# Side-chain changes in an antibody Fv against a Spirochaetaceae DUF493 protein

The target is a DUF493 domain-containing protein from Spirochaetaceae, possibly one domain of it.

Target sequence: MKQELQFPLIYDLRVIYGGVATEGISKITRLLKDLSIECCNEVIKPGGKPNLSRLAFSITLISKEQMDSLYSNLNSVPGIKWAT

Starting Fv: VH: DVQLQESGPSLVKPSQTLSLTCSVTGDLIIYNQQSWIRKFPGNRLEYMGYVFGDDDIDYNPSLKSRISITRDTSKNQYYLDLNSVTTEDTATYYCANNLGRYWGQGTLVTVSA VL: DIVLTQSPATLSVTPGNSVSLSCRASQSIDDDIHWYQQKSHESPRLLIKYATELLSGIPSRFSGSGSGTDFTLSINSVETEDFGMYFCQQQFDVSLTFGGGTKLEIK

Computed backbone of the complex, before any changes:
Amino acid sequence: MKQELQFPLIYDLRVIYGGVATEGISKITRLLKDLSIECCNEVIKPGGKPNLSRLAFSITLISKEQMDSLYSNLNSVPGIKWAT
Amino acid sequence: DVQLQESGPSLVKPSQTLSLTCSVTGDLIIYNQQSWIRKFPGNRLEYMGYVFGDDDIDYNPSLKSRISITRDTSKNQYYLDLNSVTTEDTATYYCANNLGRYWGQGTLVTVSA
Amino acid sequence: DIVLTQSPATLSVTPGNSVSLSCRASQSIDDDIHWYQQKSHESPRLLIKYATELLSGIPSRFSGSGSGTDFTLSINSVETEDFGMYFCQQQFDVSLTFGGGTKLEIK
């Protein structure tokens, strides 16, 4: 049985970012704002290698379309290595 | 429902290139990571590589000299090319999205003379 | 690369009993570990992400715990459909790796 996500939902967006972590935070929070996605609790942790950071965002997604827009736009952000 | 389906040859001769296609339905590949994972005889899983975004590809270092993962967003497909195969590349090959939220059914590829 | 060591390699259990499966990482990986189930002739299925987050539709008898280097998948009151392979996988860095697996089989 396929599960459909039920909206609105609080989503734990996790990103592995290569580059200056605060620049990664700024790029992603600007994107979230441009998409009207509420965000809180930005977290920066060291990655497994010196040039990587693990970024986490607690966001509220209100629709599948909003989630799809987020991931489509994340694909074009320089420095992102991973997003889940 | 998101579905992934591997396609390609089941038998490849040593020194040739193994080429597989993952066809995705139910969602667009631009909304996900695209990855290839293989399972050897004896149940060991190996992550082969993944694509994020347009050209951000990360390969398993042990395969880096002979692997290529590409995608065609207009066909909603992505591909694995593994060059210069040996019998040690015999495995079941899986494509997967979001690193295992969705997996294909797997395709056994045997490398044999 | 981050090595994940799963133990035991094989775990025999009578349905109705509870079990715990271990995964140990070669370095601290916070909670960046996922658990998969693979039954015979099936593809792997994600059960738990980020050590403790049970995916929707997975029975509540499954749970995950741990952080840092030691992680546990627990199955309370094993059912016959639970037999198969269980793998942990780390997502701490871009060099993703799997554990060697634990086979859960009927006693």
């Amino acid at each position: 049985m396929k599960q459909e996500l039920q909206f609105p939902l609080i989503y734990d967006l996790r990103v592995i970012y290569g580059g200056v972590a605060t620049e990664g935070i700024s790029k992603i929070t600007r994107l979230l704002k441009d998409l009207s996605i509420e965000c809180c609790n930005e977290v920066i942790k060291p990655g497994g290698k010196p040039n990587l950071s693990r970024l986490a965002f607690s966001i509220t997604l209100i629709s599948k379309e909003q989630m799809d827009s987020l991931y489509s736009n994340l694909n074009s952000v320089p420095g992102i290595k991973w997003a889940t | 429902d998101v579905q992934l389906q591997e396609s390609g040859p089941s038998l490849v001769k040593p020194s040739q290139t193994l080429s597989l296609t993952c066809s995705v339905t139910g969602d667009l590949i631009i909304y996900n990571q695209q990855s290839w994972i293989r399972k050897f005889p004896g149940n060991r899983l190996e992550y082969m590589g993944y694509v994020f975004g347009d050209d951000d590809i990360d390969y398993n270092p042990s395969l880096k000299s002979r692997i290529s993962i590409t995608r065609d967003t207009s066909k909603n497909q992505y591909y694995l090319d593994l060059n210069s195969v040996t019998t040690e590349d015999t495995a079941t090959y899986y494509c997967a999205n979001n690193l295992g939220r969705y997996w294909g059914q797997g395709t056994l590829v045997t490398v044999s003379a | 690369d981050i090595v994940l060591t799963q133990s035991p390699a094989t775990l025999s259990v009578t349905p109705g009993n509870s079990v715990s499966l271990s995964c140990r990482a070669s370095q601290s990986i916070d909670d960046d570990i996922h658990w998969y189930q693979q039954k015979s002739h099936e593809s792997p299925r994600l059960l738990i992400k980020y050590a403790t987050e049970l995916l929707s539709g997975i029975p509540s008898r499954f749970s995950g715990s741990g952080s840092g280097t030691d992680f546990t998948l627990s199955i309370n009151s094993v059912e016959t459909e639970d037999f198969g392979m269980y793998f942990c996988q780390q997502q701490f860095d871009v060099s993703l790796t799997f554990g060697g697996g634990t086979k859960l089989e009927i006693k």

The site spans a helical face from K64 to N75, strands bearing R14, K45, R54, K81 and W82, and nearby loops. H: and L: mark the binder's heavy and light chains, target residues have no prefix, and numbering is sequential along each chain. All structures and outcomes here are computed predictions, with no laboratory measurement behind them. Each candidate is built on the running best, initially the starting Fv, and compared with it.

## 1. L:D31->S and L:S95->R

With L:D31->S and L:S95->R, predicted binding is weaker. L:D31 in CDR-L1 forms a salt bridge with R14, and L:S95 in CDR-L3 grazes K49. The candidate cannot be placed reliably on the target. Removing an acid and adding a base near these positive residues could each contribute.

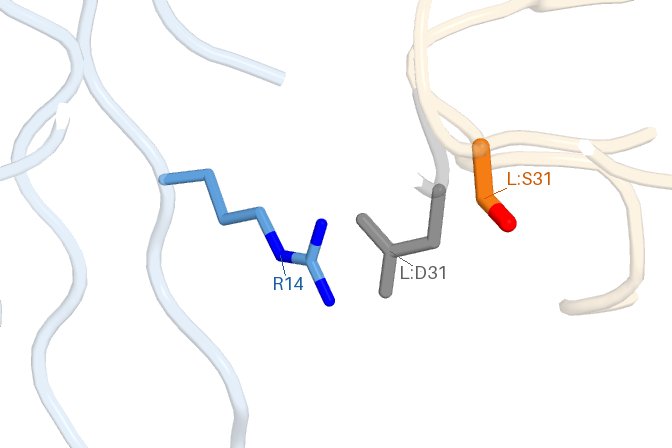
L:D31->S beside R14, with the old side chain gray, the new one orange and target residues blue. Only one of the repeated predictions is pictured each time, with dashes for its possible hydrogen bonds; only those that persist from model to model count as bonds in the text.

## 2. H:Y31->F

H:Y31->F is predicted to be tolerated. In CDR-H1, either ring rests against D68 and S72 of the helix, suggesting that the tyrosine hydroxyl adds little. The running best stays the same.

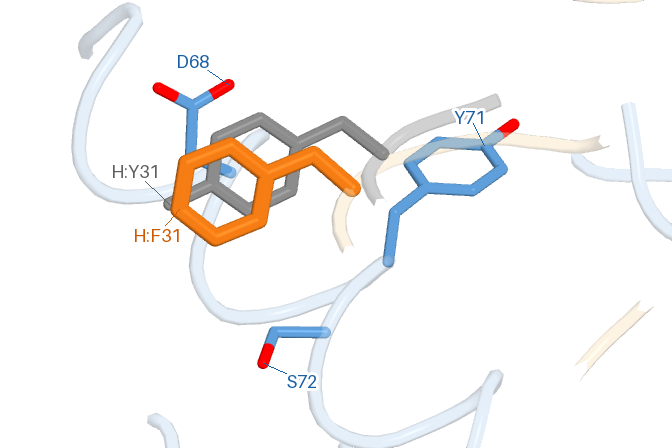
H:Y31->F with D68, Y71 and S72.

## 3. L:D30->E and L:D31->S

The pair L:D30->E and L:D31->S is expected to hurt. The original aspartates pair with R54 and R14, respectively, and no dependable binding geometry emerges after the changes. Glutamate preserves the charge, so suspicion falls on L:D31->S, shared with candidate 1, although it is never tested alone.

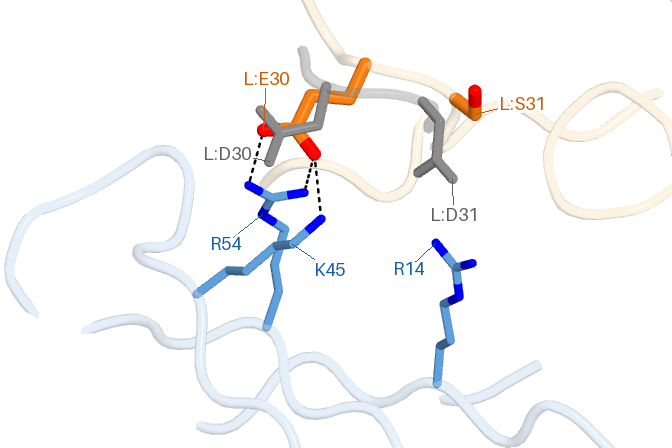
L:D30->E and L:D31->S with R14, K45 and R54.

## 4. H:F52->Y and L:Q91->S

H:F52->Y with L:Q91->S leaves predicted binding about level, and neither is kept. In CDR-H2, tyrosine retains the phenylalanine's contacts with N75, I80 and K81 but loses L74 and A83. Serine in CDR-L3 still meets W82, as glutamine does. New packing of H:Y50 and L:V94 against K81 may offset the losses.

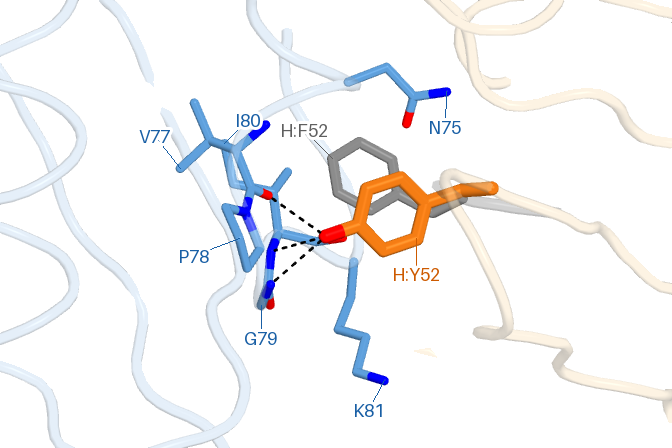
H:F52->Y with N75 and V77 through K81, the old binder laid onto the new pose.

## 5. H:Q33->S and L:Y50->F

H:Q33->S and L:Y50->F are predicted to be tolerated together, and the running best stands. The short serine in CDR-H1 gives up packing on W82 and only brushes N75. In CDR-L2, phenylalanine still lies against R14 but replaces a hydrogen bond to T84 with packing. The binder shifts, and the backbone hydrogen bond to N75 passes from H:I30 to H:Y31, which may help accommodate the changes.

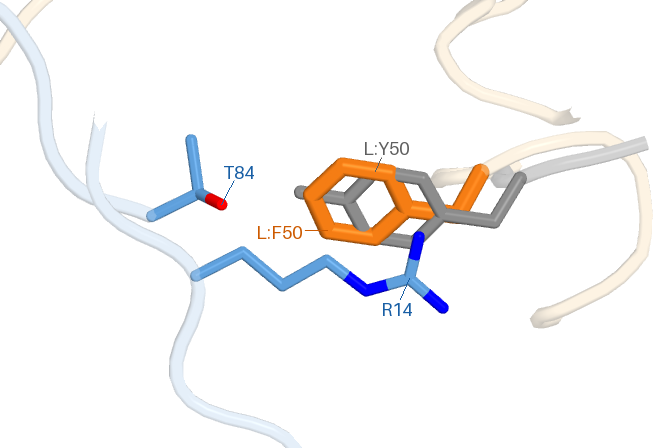
L:Y50->F with R14 and T84.

## 6. H:R101->Q

H:R101->Q is predicted to boost binding, and this candidate becomes the running best. The CDR-H3 arginine has no persistent target contact, while glutamine only skims Q3. Elsewhere, H:Y50 and L:V94 gain packing on K81, but the same gains bring no net benefit in candidate 4. The contacts therefore explain little; shedding a positive charge near a basic site is one possible reason.

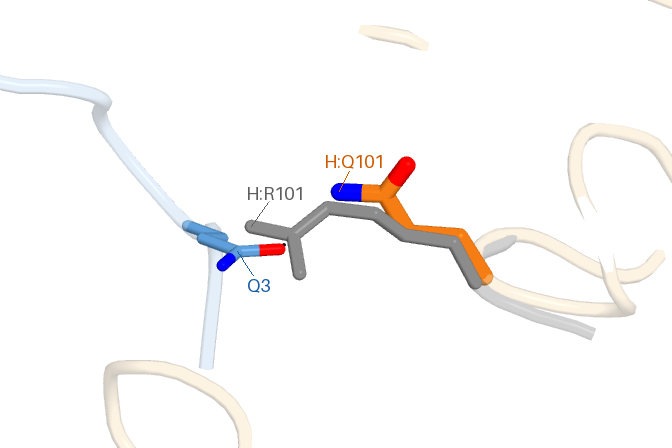
H:R101->Q with Q3.

## 7. L:D30->K

L:D30->K is predicted to diminish binding sharply. In the running best, this aspartate forms salt bridges with K45 and R54. With lysine, the complex has no well-defined arrangement, probably because attraction to those residues turns into repulsion.

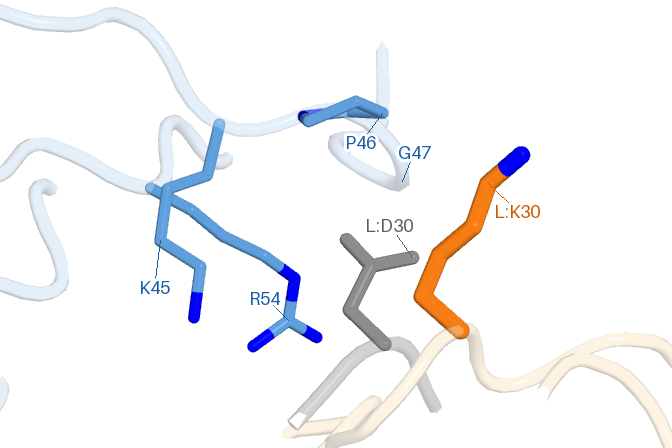
L:D30->K with K45, P46, G47 and R54.

## 8. H:D56->W and L:V94->M

H:D56->W plus L:V94->M is expected to make little difference, and neither is carried forward. Tryptophan in CDR-H2 forfeits the salt bridge to K81 but packs against G79 and K81. Methionine in CDR-L3 keeps K81 and exchanges L52 for I16 and W82. L:D30 loses its bridge to R54 while L:D31 gains one to K45. Added nonpolar contact may balance the lost charge pairing.

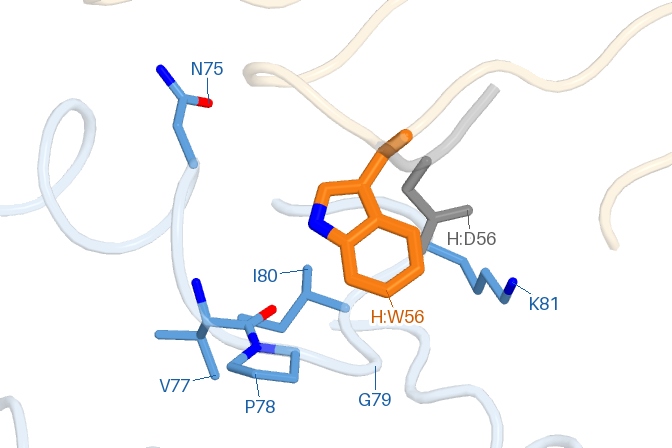
H:D56->W with N75 and V77 through K81.

## 9. L:S56->N

L:S56->N is predicted to be neutral, so the running best keeps serine. Both residues lie against Q3, and the CDR-L2 asparagine adds a hydrogen bond to the E4 backbone. Such a bond near the target's exposed N-terminus may merely replace one with water.

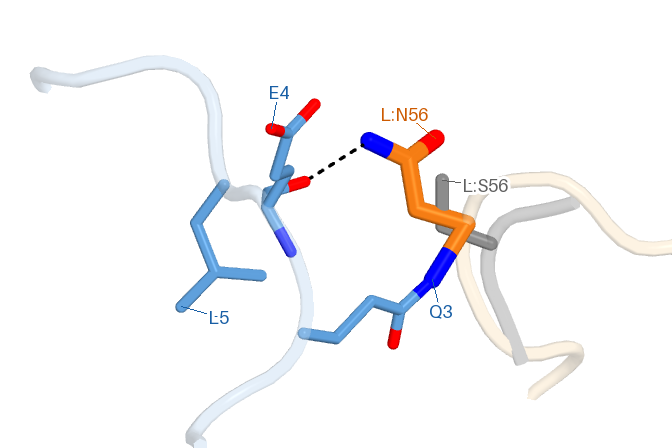
L:S56->N with Q3, E4 and L5.

## 10. L:D32->R

With L:D32->R, predicted binding is much weaker. The CDR-L1 aspartate bridges R14 and R54, and the arginine variant finds no convincing position on the target. A bulky positive side chain between those arginines would plausibly both repel and crowd them.

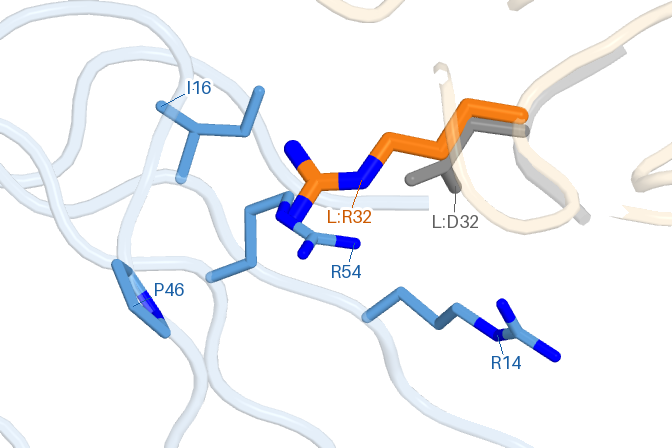
L:D32->R with R14, I16, P46 and R54, the variant laid onto the earlier design's pose.

## 11. H:Y31->F

H:Y31->F, now alongside H:Q101, is again predicted to be tolerated and is not kept. Packing against D68 and S72 persists, supporting the inference that the hydroxyl is dispensable.

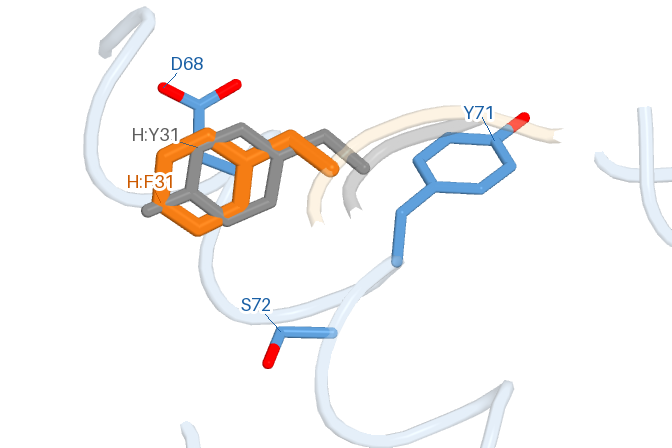
H:Y31->F with D68, Y71 and S72.

## 12. H:N32->Y and L:F92->N

Combining H:N32->Y with L:F92->N is predicted to be damaging. In CDR-H1, the asparagine's faint contact with N75 disappears, and tyrosine finds no lasting partner. In CDR-L3, the ring's packing against G47, G48 and R54 gives way to a backbone hydrogen bond with G48. H:Y50 also loses its packing on K81. Glycines expose flat backbone that suits a ring, so removing L:F92 may be costly, though either change could be responsible.

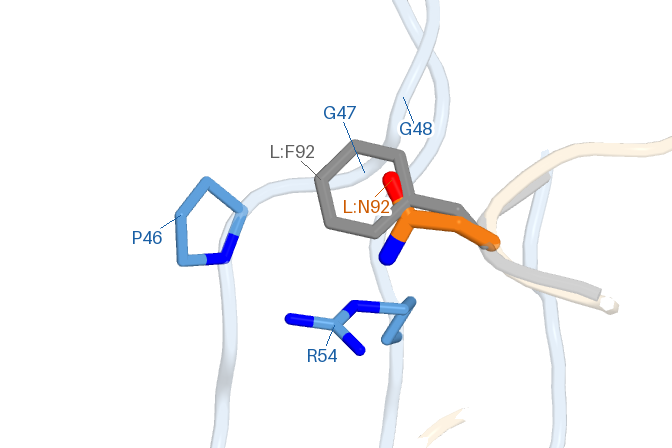
L:F92->N with P46, G47, G48 and R54.

## 13. H:N32->F and L:V94->L

H:N32->F together with L:V94->L is expected to hurt. Phenylalanine, like asparagine, hardly reaches N75, while leucine adds I16 to the valine's contacts with L52 and K81. The L:D30–K45 and L:D93–K49 salt bridges vanish, although H:D27 gains one with K64. Both candidates with an aromatic replacing H:N32 fare worse, hinting that bulk disturbs this loop, but neither isolates the change.

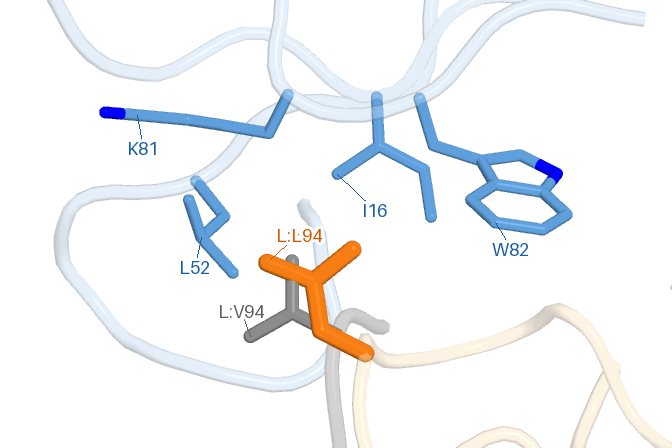
L:V94->L with I16, L52, K81 and W82.

## 14. H:Q33->V and H:D56->S

Predicted binding is weaker with H:Q33->V and H:D56->S. Glutamine packs against W82, whereas valine only grazes W82 and A83. Serine replaces the aspartate's packing and salt bridge at K81 with a hydrogen bond to its backbone, and H:Y50 loses its hold on K81. H:F52 gains contact with W82. Candidates 5 and 8 tolerate other replacements at these positions, so the cost may come from loosening the grip on K81 and W82 together.

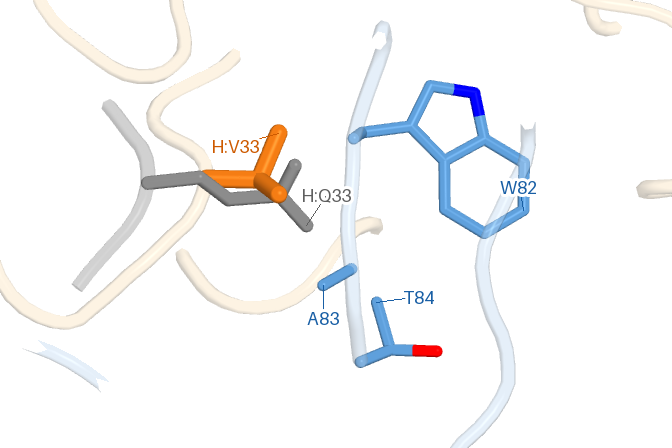
H:Q33->V with W82, A83 and T84.

## 15. L:S95->R

L:S95->R alone is predicted to diminish binding. Serine lightly touches K49, while arginine settles on no target residue. Hydrogen bonds rearrange elsewhere, and H:L99 loses its packing on T84. Extra positive charge near K49 is a plausible cause, and it may also contribute in candidate 1.

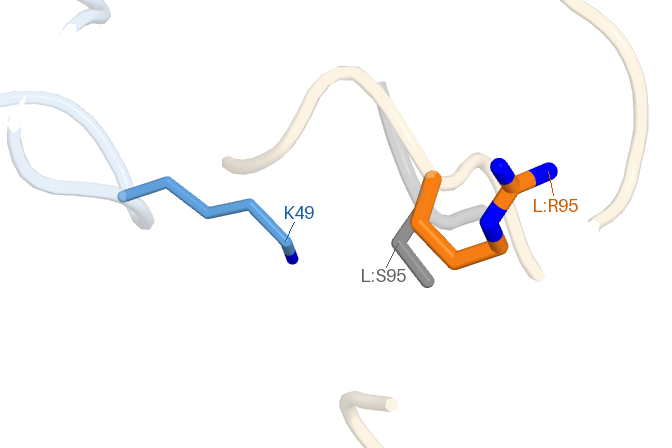
L:S95->R with K49.

## 16. H:Q33->L and L:F92->Y

H:Q33->L with L:F92->Y is predicted to be severely damaging. The original residues pack against W82 and against G47, G48 and R54, respectively. The candidate yields no trustworthy complex, so its contacts cannot explain the result. A branched side chain beside W82 or an added hydroxyl near the glycine loop might fit poorly.

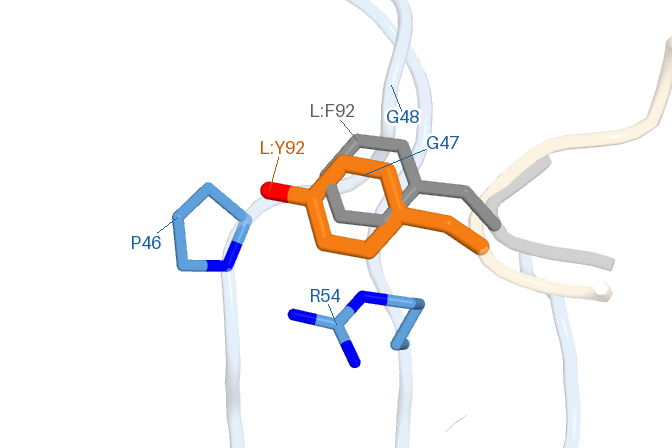
L:F92->Y with P46, G47, G48 and R54.

## 17. H:Y31->H and L:D32->E

H:Y31->H and L:D32->E are predicted to be strongly advantageous, and this candidate becomes the running best. Histidine stays against D68 but loses S72. The longer glutamate keeps the salt bridges to R14 and R54 and also reaches K45. L:F92 gains a backbone hydrogen bond to R54, while the L:D30–K45 and L:D93–K49 bridges are lost. Glutamate may sit better within the basic cluster, and histidine may suit the acidic D68, but their contributions cannot be separated.

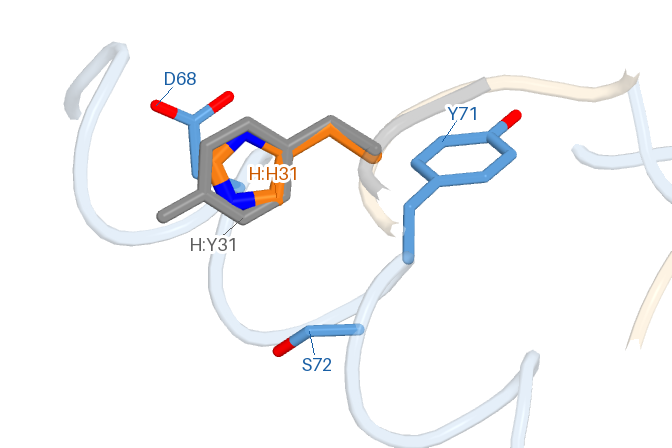
H:Y31->H with D68, Y71 and S72.

## Final design and target preferences

The best design overall is candidate 17, carrying H:R101->Q, H:Y31->H and L:D32->E. Its predicted binding is much stronger than that of the starting Fv, with moderate confidence in the modelled interface.

Final Fv: VH: DVQLQESGPSLVKPSQTLSLTCSVTGDLIIHNQQSWIRKFPGNRLEYMGYVFGDDDIDYNPSLKSRISITRDTSKNQYYLDLNSVTTEDTATYYCANNLGQYWGQGTLVTVSA VL: DIVLTQSPATLSVTPGNSVSLSCRASQSIDDEIHWYQQKSHESPRLLIKYATELLSGIPSRFSGSGSGTDFTLSINSVETEDFGMYFCQQQFDVSLTFGGGTKLEIK

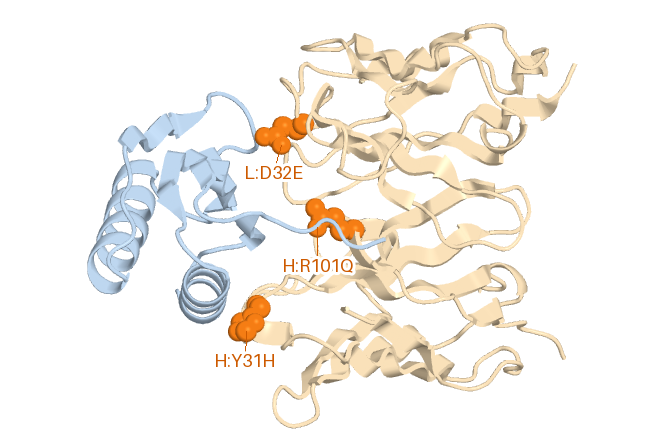
The final complex, with the target pale blue, the binder pale orange and side chains that differ from the start shown as orange spheres.

The predictions most clearly favor acidic residues at L:30, L:31 and L:32, facing R14, K45 and R54. The best combination has glutamate at L:32 and histidine at H:31, beside D68. Phenylalanine appears preferable at L:92, against the glycine loop, though it is only replaced in paired changes.

Around K81 and W82, the best design uses aromatic and aliphatic packing from H:Y50, H:L99 and L:V94, glutamines at H:33 and L:91, and a salt bridge from H:D56. The H:F52 ring covers L74, N75, I80 and A83. This region accepts several replacements, none with a predicted gain.

The predictions favor glutamine over arginine at H:101 and argue against positive side chains at L:30, L:32 and L:95. More tentatively, they favor avoiding serine at L:31, aromatics at H:32 and branched nonpolar residues at H:33.